# Reading the interface between a minibinder and an I36 peptidase inhibitor

The surface this binder covers is mostly loop, with contributions from strands and helices, and it mixes aromatic side chains, acidic residues and exposed backbone. It belongs to a peptidase inhibitor of family I36 from Streptosporangiales. The binder has 66 residues and meets it with two helices.

Target sequence: MRPLHLLVTSALVAGALAMPAASAEGAVAAPPPCHAHVCLWTGANYTGSVFTWWEGNGNVFVGGTHADNVGSFVANRGACFVDTADSEWNWHDRRRASDGDYSANYRGRFGHKMDRIAPARYC

Starting binder sequence: SAAETRARNRRRYDQLWDQYDETRDQLEALKRQGQGTSPAGRALDARLKDLKRQFRVLQFKLFGIQ

A model of the two together, with the target as the first chain:
Amino acid sequence: MRPLHLLVTSALVAGALAMPAASAEGAVAAPPPCHAHVCLWTGANYTGSVFTWWEGNGNVFVGGTHADNVGSFVANRGACFVDTADSEWNWHDRRRASDGDYSANYRGRFGHKMDRIAPARYC
Amino acid sequence: SAAETRARNRRRYDQLWDQYDETRDQLEALKRQGQGTSPAGRALDARLKDLKRQFRVLQFKLFGIQ
């Protein structure tokens, strides 16, 4: 009869209050499964439309829905995100995503600029 | 055959990326010289836009994108 079991049972109140509210509002500790080499979502916290990419596809423009509009991502394989210079006034820019990288909120970083994904060696 | 057509489309896709990268490098060199809006710079920009249009066609055929 150890008091530790009673303390664990009493901690159910603290554990129940501390855990459910904090982890429901966009915890980034466990991104959803990505069943491709890279998944790109239009929304933050892995919400909205998803674009999937495999390294064997090579360089790919991500399409109108995701161009300049990546809110979050998961990378199960290294990749190169590209902001394509397609005018006289802008410049190519690139950001490497490493194997295992993810971001629940990428729009304020490179997600609002990128319009292409390529194999990591392109970076 | 369908397999031969896909292989030909993939080779063209890869070749277009080589052309795109070369054309982009040329335009970026002109931009560094302050010549991005020169006639040569505008011609390179127009070429990049045409290549992007061709990419969209091939991406649809190869990957179903867009």

All structures and binding effects here are computed, not measured. Each design is compared with the incumbent, the best design so far.

## 1. Glutamine in place of Asp45

Predicted affinity increases with glutamine in place of Asp45, on the binder's second helix. The aspartate only grazes target Asp86 and Ser87, whereas glutamine rests against Ser87 and Glu88 and hydrogen-bonds to Glu88. Binder Leu48 also gains contact with target Asp86. A neutral amide probably suits this acidic loop better than another negative charge. Gln45 is carried forward.

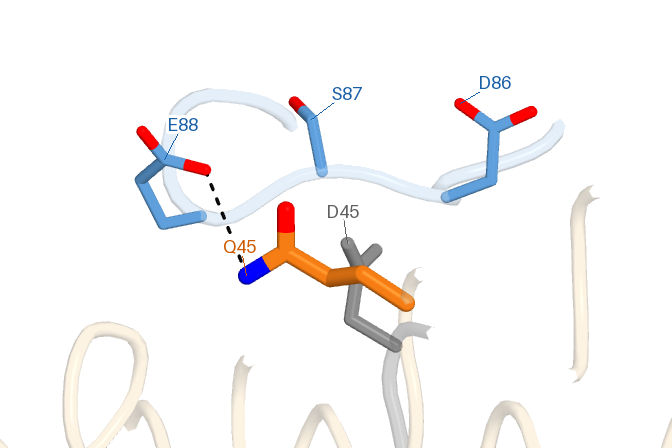
Binder Asp45 (old side chain, gray) and glutamine (new, orange) beside target Asp86, Ser87 and Glu88 (blue). Dashes in these pictures mark polar contacts in a single prediction; some don't hold up in repeat predictions, and the text doesn't count them.

## 2. Histidine in place of Ile65

Histidine in place of Ile65, in the binder's tail, is expected to hurt. Isoleucine lies against Phe51 on a target strand, while histidine finds no lasting contact. The more polar ring seems a poorer partner for this hydrophobic spot, and Ile65 stays.

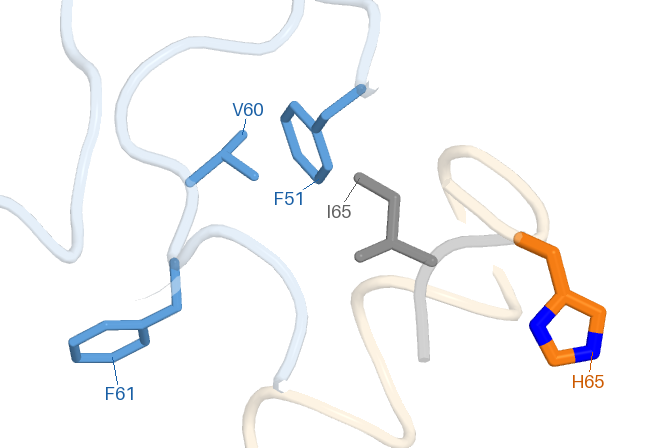
Histidine in place of Ile65, with target Phe51, Val60 and Phe61.

## 3. Arginine in place of Lys31

The calculation strongly disfavors arginine in place of Lys31, on the first helix. Lysine hydrogen-bonds to the backbone of target Ser87 and Asn90 while touching Glu88 and Trp91. With arginine, the binder cannot be placed reliably. Charge is conserved, so the loop may accept a compact ammonium group but not a broad guanidinium. Lys31 remains.

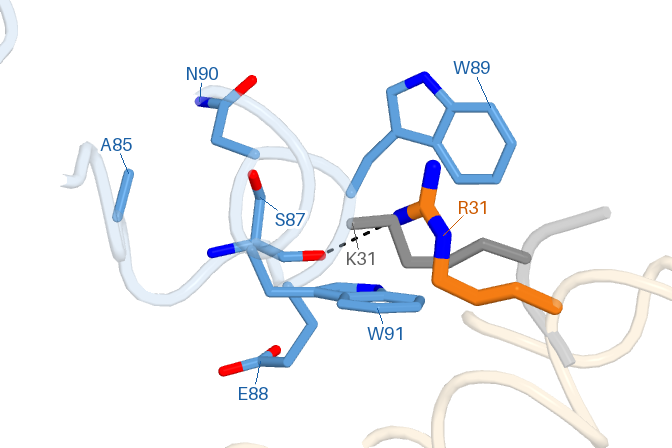
Arginine in place of Lys31, with target Ser87, Glu88, Asn90 and Trp91.

## 4. Tyrosine in place of Gln59

Tyrosine in place of Gln59, on the second helix, is predicted to weaken binding greatly. Glutamine sits against target Val60 and Phe61 and hydrogen-bonds to the Phe61 backbone. The tyrosine design has no dependable modelled complex; perhaps the ring is too bulky to reproduce that bond. The incumbent stands.

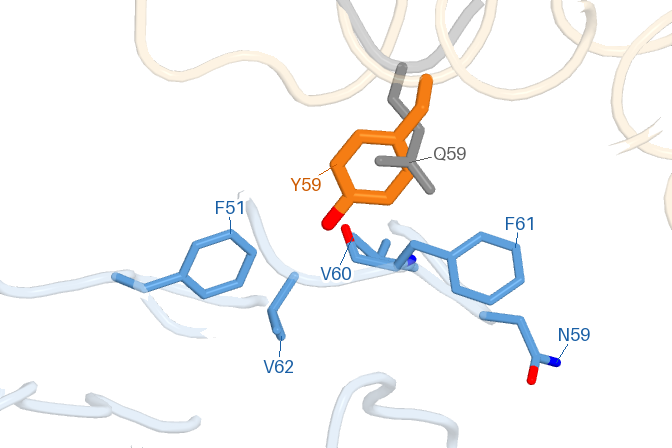
Tyrosine in place of Gln59, overlaid on the incumbent's pose near target Phe51, Val60 and Phe61.

## 5. Valine in place of Gln59

With valine in place of Gln59, the design is much less likely to bind, by the model. Its position on the target is uncertain. Valine is small, so bulk alone cannot explain this site's sensitivity, but its side chain cannot hydrogen-bond to the target's Phe61 backbone. Glutamine is retained.

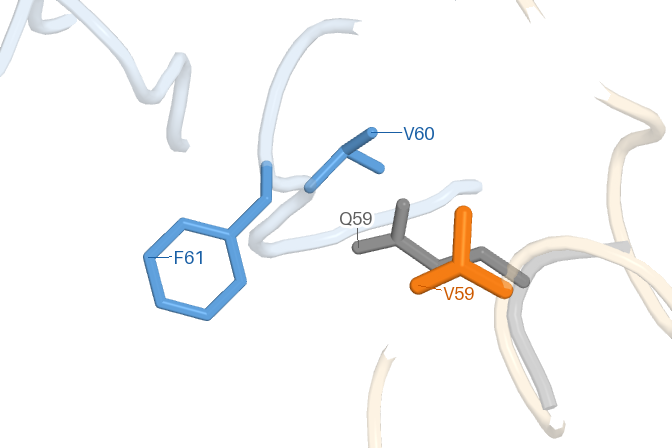
Valine in place of Gln59, overlaid on the incumbent's pose beside target Val60 and Phe61.

## 6. Isoleucine in place of Gln59

Predicted affinity decreases sharply with isoleucine in place of Gln59. It offers target Val60 and Phe61 more hydrophobic surface than valine, yet no convincing arrangement emerges. Together, these replacements suggest that the site depends on glutamine's reach and its amide. Gln59 stays.

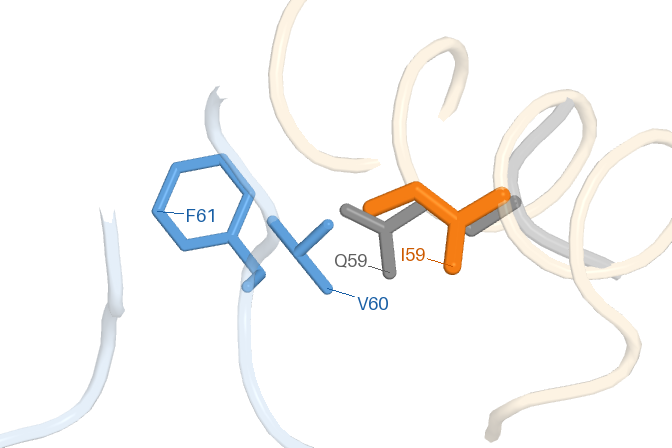
Isoleucine in place of Gln59, overlaid on the incumbent's pose beside target Val60 and Phe61.

## 7. Leucine in place of Arg10

Leucine in place of Arg10, early in the first helix, is disfavored by the calculation. Arginine hydrogen-bonds to the backbone of Gly56 and Asn57 in a target helix. Leucine, shorter and without side-chain donors, keeps no consistent contact, which plausibly explains the loss. Arg10 is kept.

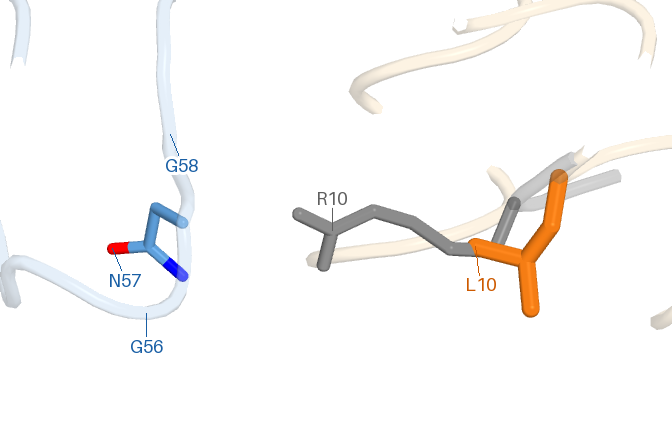
Leucine in place of Arg10, with target Gly56, Asn57 and Gly58.

## 8. Aspartate in place of Tyr13

Aspartate in place of Tyr13 is expected to hurt badly. Tyrosine extends from the first helix to hydrogen-bond with the backbone of target Asn59. The aspartate design yields no trustworthy placement, possibly because a short, charged side chain cannot span that gap. The incumbent is unchanged.

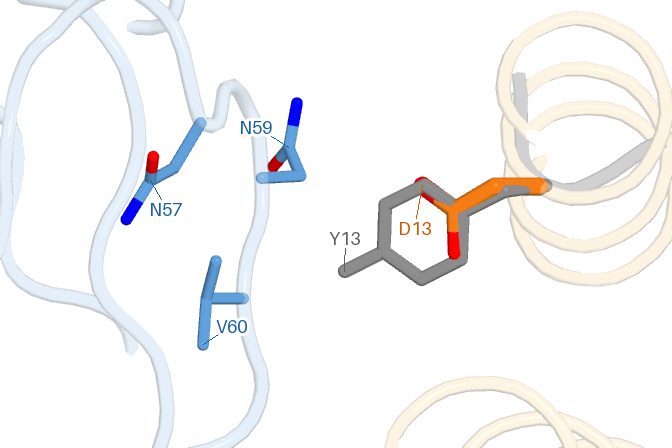
Aspartate in place of Tyr13, overlaid on the incumbent's pose near target Asn57, Asn59 and Val60.

## 9. Leucine in place of Arg24

Leucine in place of Arg24, on the first helix, is predicted to strengthen binding. Arginine touches and hydrogen-bonds to target His92 but lies near the positive Arg116. Leucine instead settles against target Thr84 and Asp86, and binder Tyr20 gains a hydrogen bond to Asp86.

Binder Glu28 loses its bond to the target's His92 backbone, and binder Lys52 its salt bridge to target Asp115. New packing, perhaps helped by reduced repulsion, apparently outweighs these losses. Leu24 joins the incumbent.

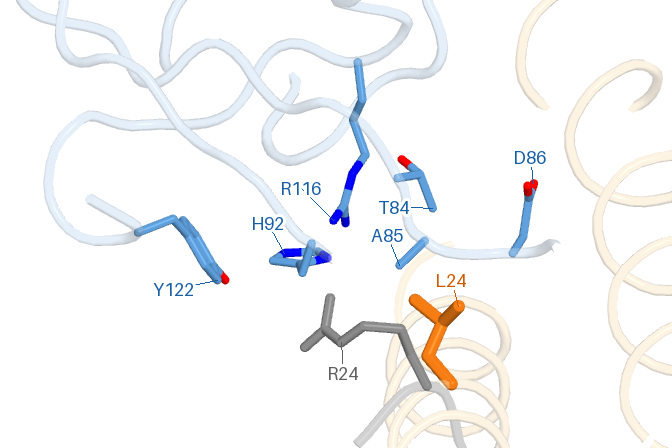
Leucine in place of Arg24, with target Thr84, Asp86, His92 and Arg116.

## 10. Isoleucine in place of Arg10

Isoleucine in place of Arg10 brings a large decrease in predicted affinity. The bonds to the backbone of target Gly56 and Asn57 disappear, and isoleucine finds no stable partner, although binder Glu28 regains its bond to target His92. As with leucine, the missing donor is the likely cause; the contacts do not explain the larger penalty. Arg10 remains.

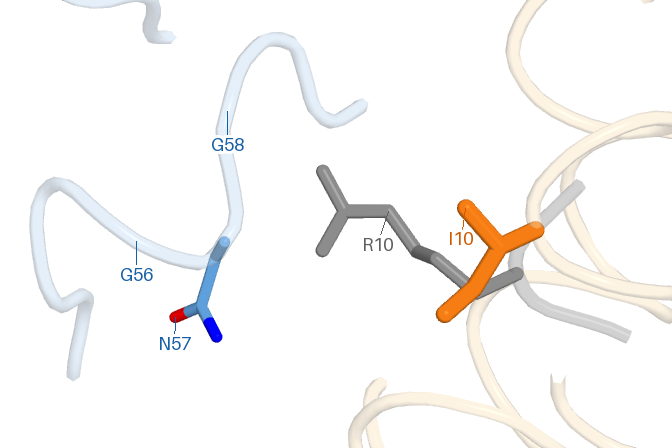
Isoleucine in place of Arg10, with target Gly56, Asn57 and Gly58.

## 11. Asparagine in place of Trp17

By the model, asparagine in place of Trp17 makes binding far less likely. This first-helix tryptophan covers target Asn59, Phe61 and Arg116 and hydrogen-bonds to the Asn59 backbone. With asparagine the complex is poorly defined, presumably because a small amide cannot replace the broad indole surface. Trp17 is retained.

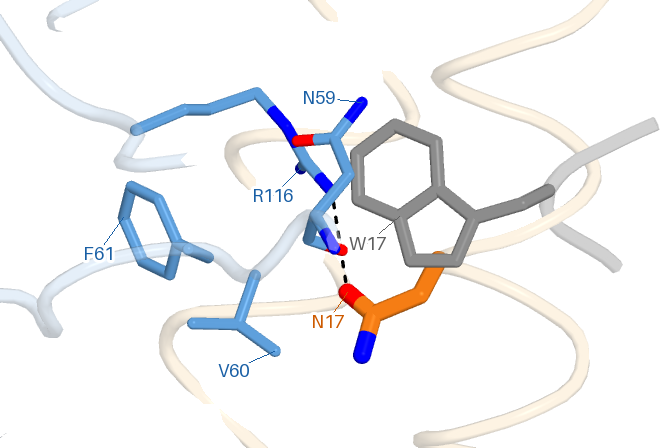
Asparagine in place of Trp17, with target Asn59, Val60, Phe61 and Arg116.

## 12. Leucine in place of Arg56

The calculation strongly favors leucine in place of Arg56, on the second helix. Arginine has no persistent target contact, whereas leucine leans on target Phe61. Covering this ring probably drives the gain, even though binder Trp17 loses contact with it and its bond to the target's Asn59 backbone. Binder Tyr20 also gives up its bond to target Asp86, while binder Gln45 regains one to target Glu88. Leu56 is carried forward.

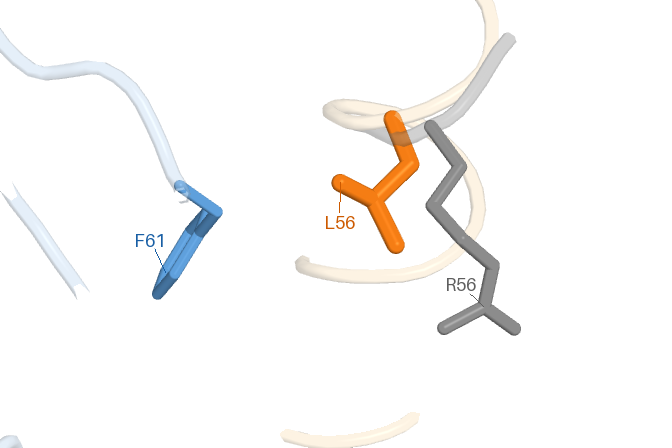
Leucine in place of Arg56, with target Phe61.

## 13. Isoleucine in place of Phe55

Isoleucine in place of Phe55, on the second helix, is expected to help. Both side chains touch target Phe61, and the difference appears at binder Trp17, which recovers its bond to the target's Asn59 backbone and gains contact with Val60 and Phe61. The smaller residue may give the indole room to settle. Ile55 joins the incumbent.

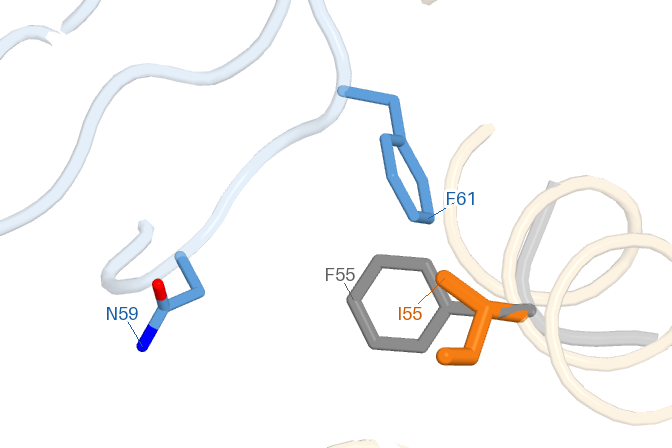
Isoleucine in place of Phe55, with target Asn59 and Phe61.

## 14. Serine in place of Phe63

Predicted affinity decreases with serine in place of Phe63, late in the second helix. The ring rests on target Asn57 and Val60, while serine holds no regular contact. Binder Gln59 and Ile65 also lose their packing against target Phe61 and Phe51, respectively, suggesting that the ring steadies this end of the binder. Phe63 stays.

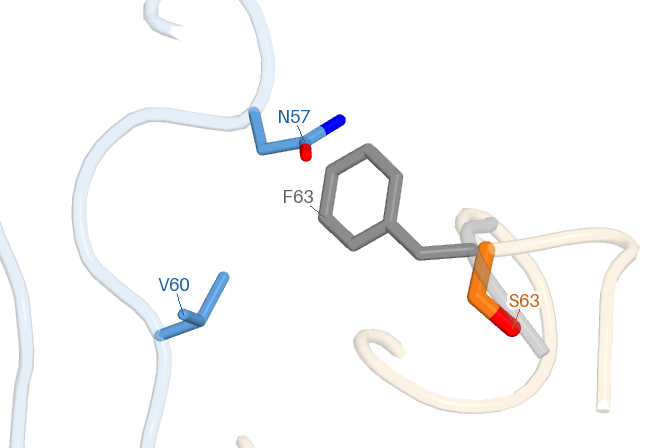
Serine in place of Phe63, with target Asn57 and Val60.

## 15. Asparagine in place of Gln45

Asparagine in place of Gln45 leaves predicted affinity about the same. In the incumbent, glutamine touches target Ser87; asparagine instead meets Glu88 and hydrogen-bonds to the Asp86 backbone. Binder Lys31 adds a bond to the target's Ala85 backbone, while binder Leu27 loses contact with Asp86. Either neutral amide appears to suit this loop, and Gln45 is kept.

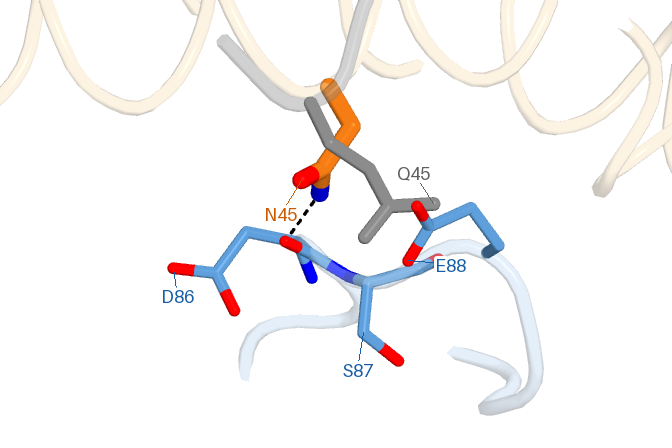
Asparagine in place of Gln45, with target Asp86, Ser87 and Glu88.

## 16. Lysine in place of Leu24

Lysine in place of Leu24 is expected to make little difference. Contact shifts from target Thr84 and Asp86 to His92. Binder Tyr20 loses its interactions with Thr84 and Asp86, and binder Asp21 its hydrogen bond to target Tyr122. The contacts leave this tolerance unexplained, but it argues against positive charge alone being arginine's drawback here. Leu24 remains.

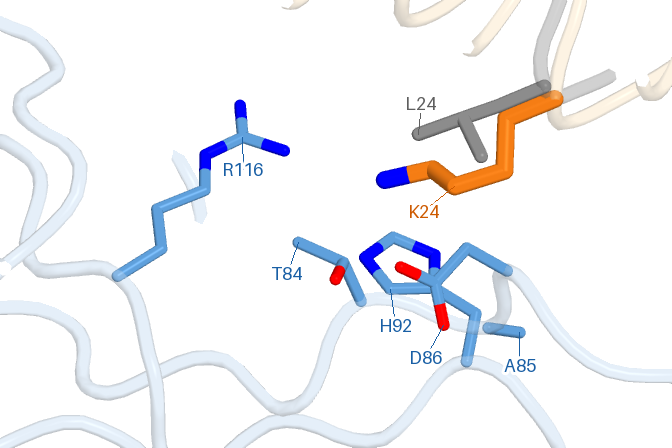
Lysine in place of Leu24, with target Thr84, Asp86, His92 and Arg116.

## The best design and what the target wants

Design 13, carrying Leu24, Gln45, Ile55 and Leu56, is the best overall. The calculation favors it far above the start and models its interface with confidence.

Final binder sequence: SAAETRARNRRRYDQLWDQYDETLDQLEALKRQGQGTSPAGRALQARLKDLKRQILVLQFKLFGIQ

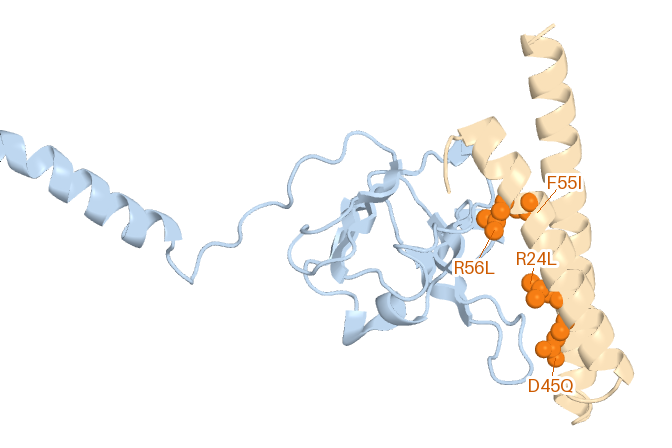
The final complex, with the target pale blue, the binder pale orange and side chains that differ from the start as orange spheres.

The predictions favor binder side chains that reach the target's backbone with hydrogen bonds: Arg10 to Gly56 and Asn57, Tyr13 and Trp17 to Asn59, Lys31 to Ser87 and Asn90, and Gln59 to Phe61. They also favor hydrophobic cover around target Phe51, Val60 and Phe61, supplied by the binder's aromatic Trp17 and Phe63 and aliphatic Ile55, Leu56 and Ile65. Near the acidic loop, they prefer a neutral amide to aspartate at binder position 45, and leucine or lysine to arginine at 24.

The mutations to avoid, by the model, are those that make the hydrophobic contacts polar or alter the side chains anchored to the target's backbone, even by a swap as conservative as arginine in place of Lys31.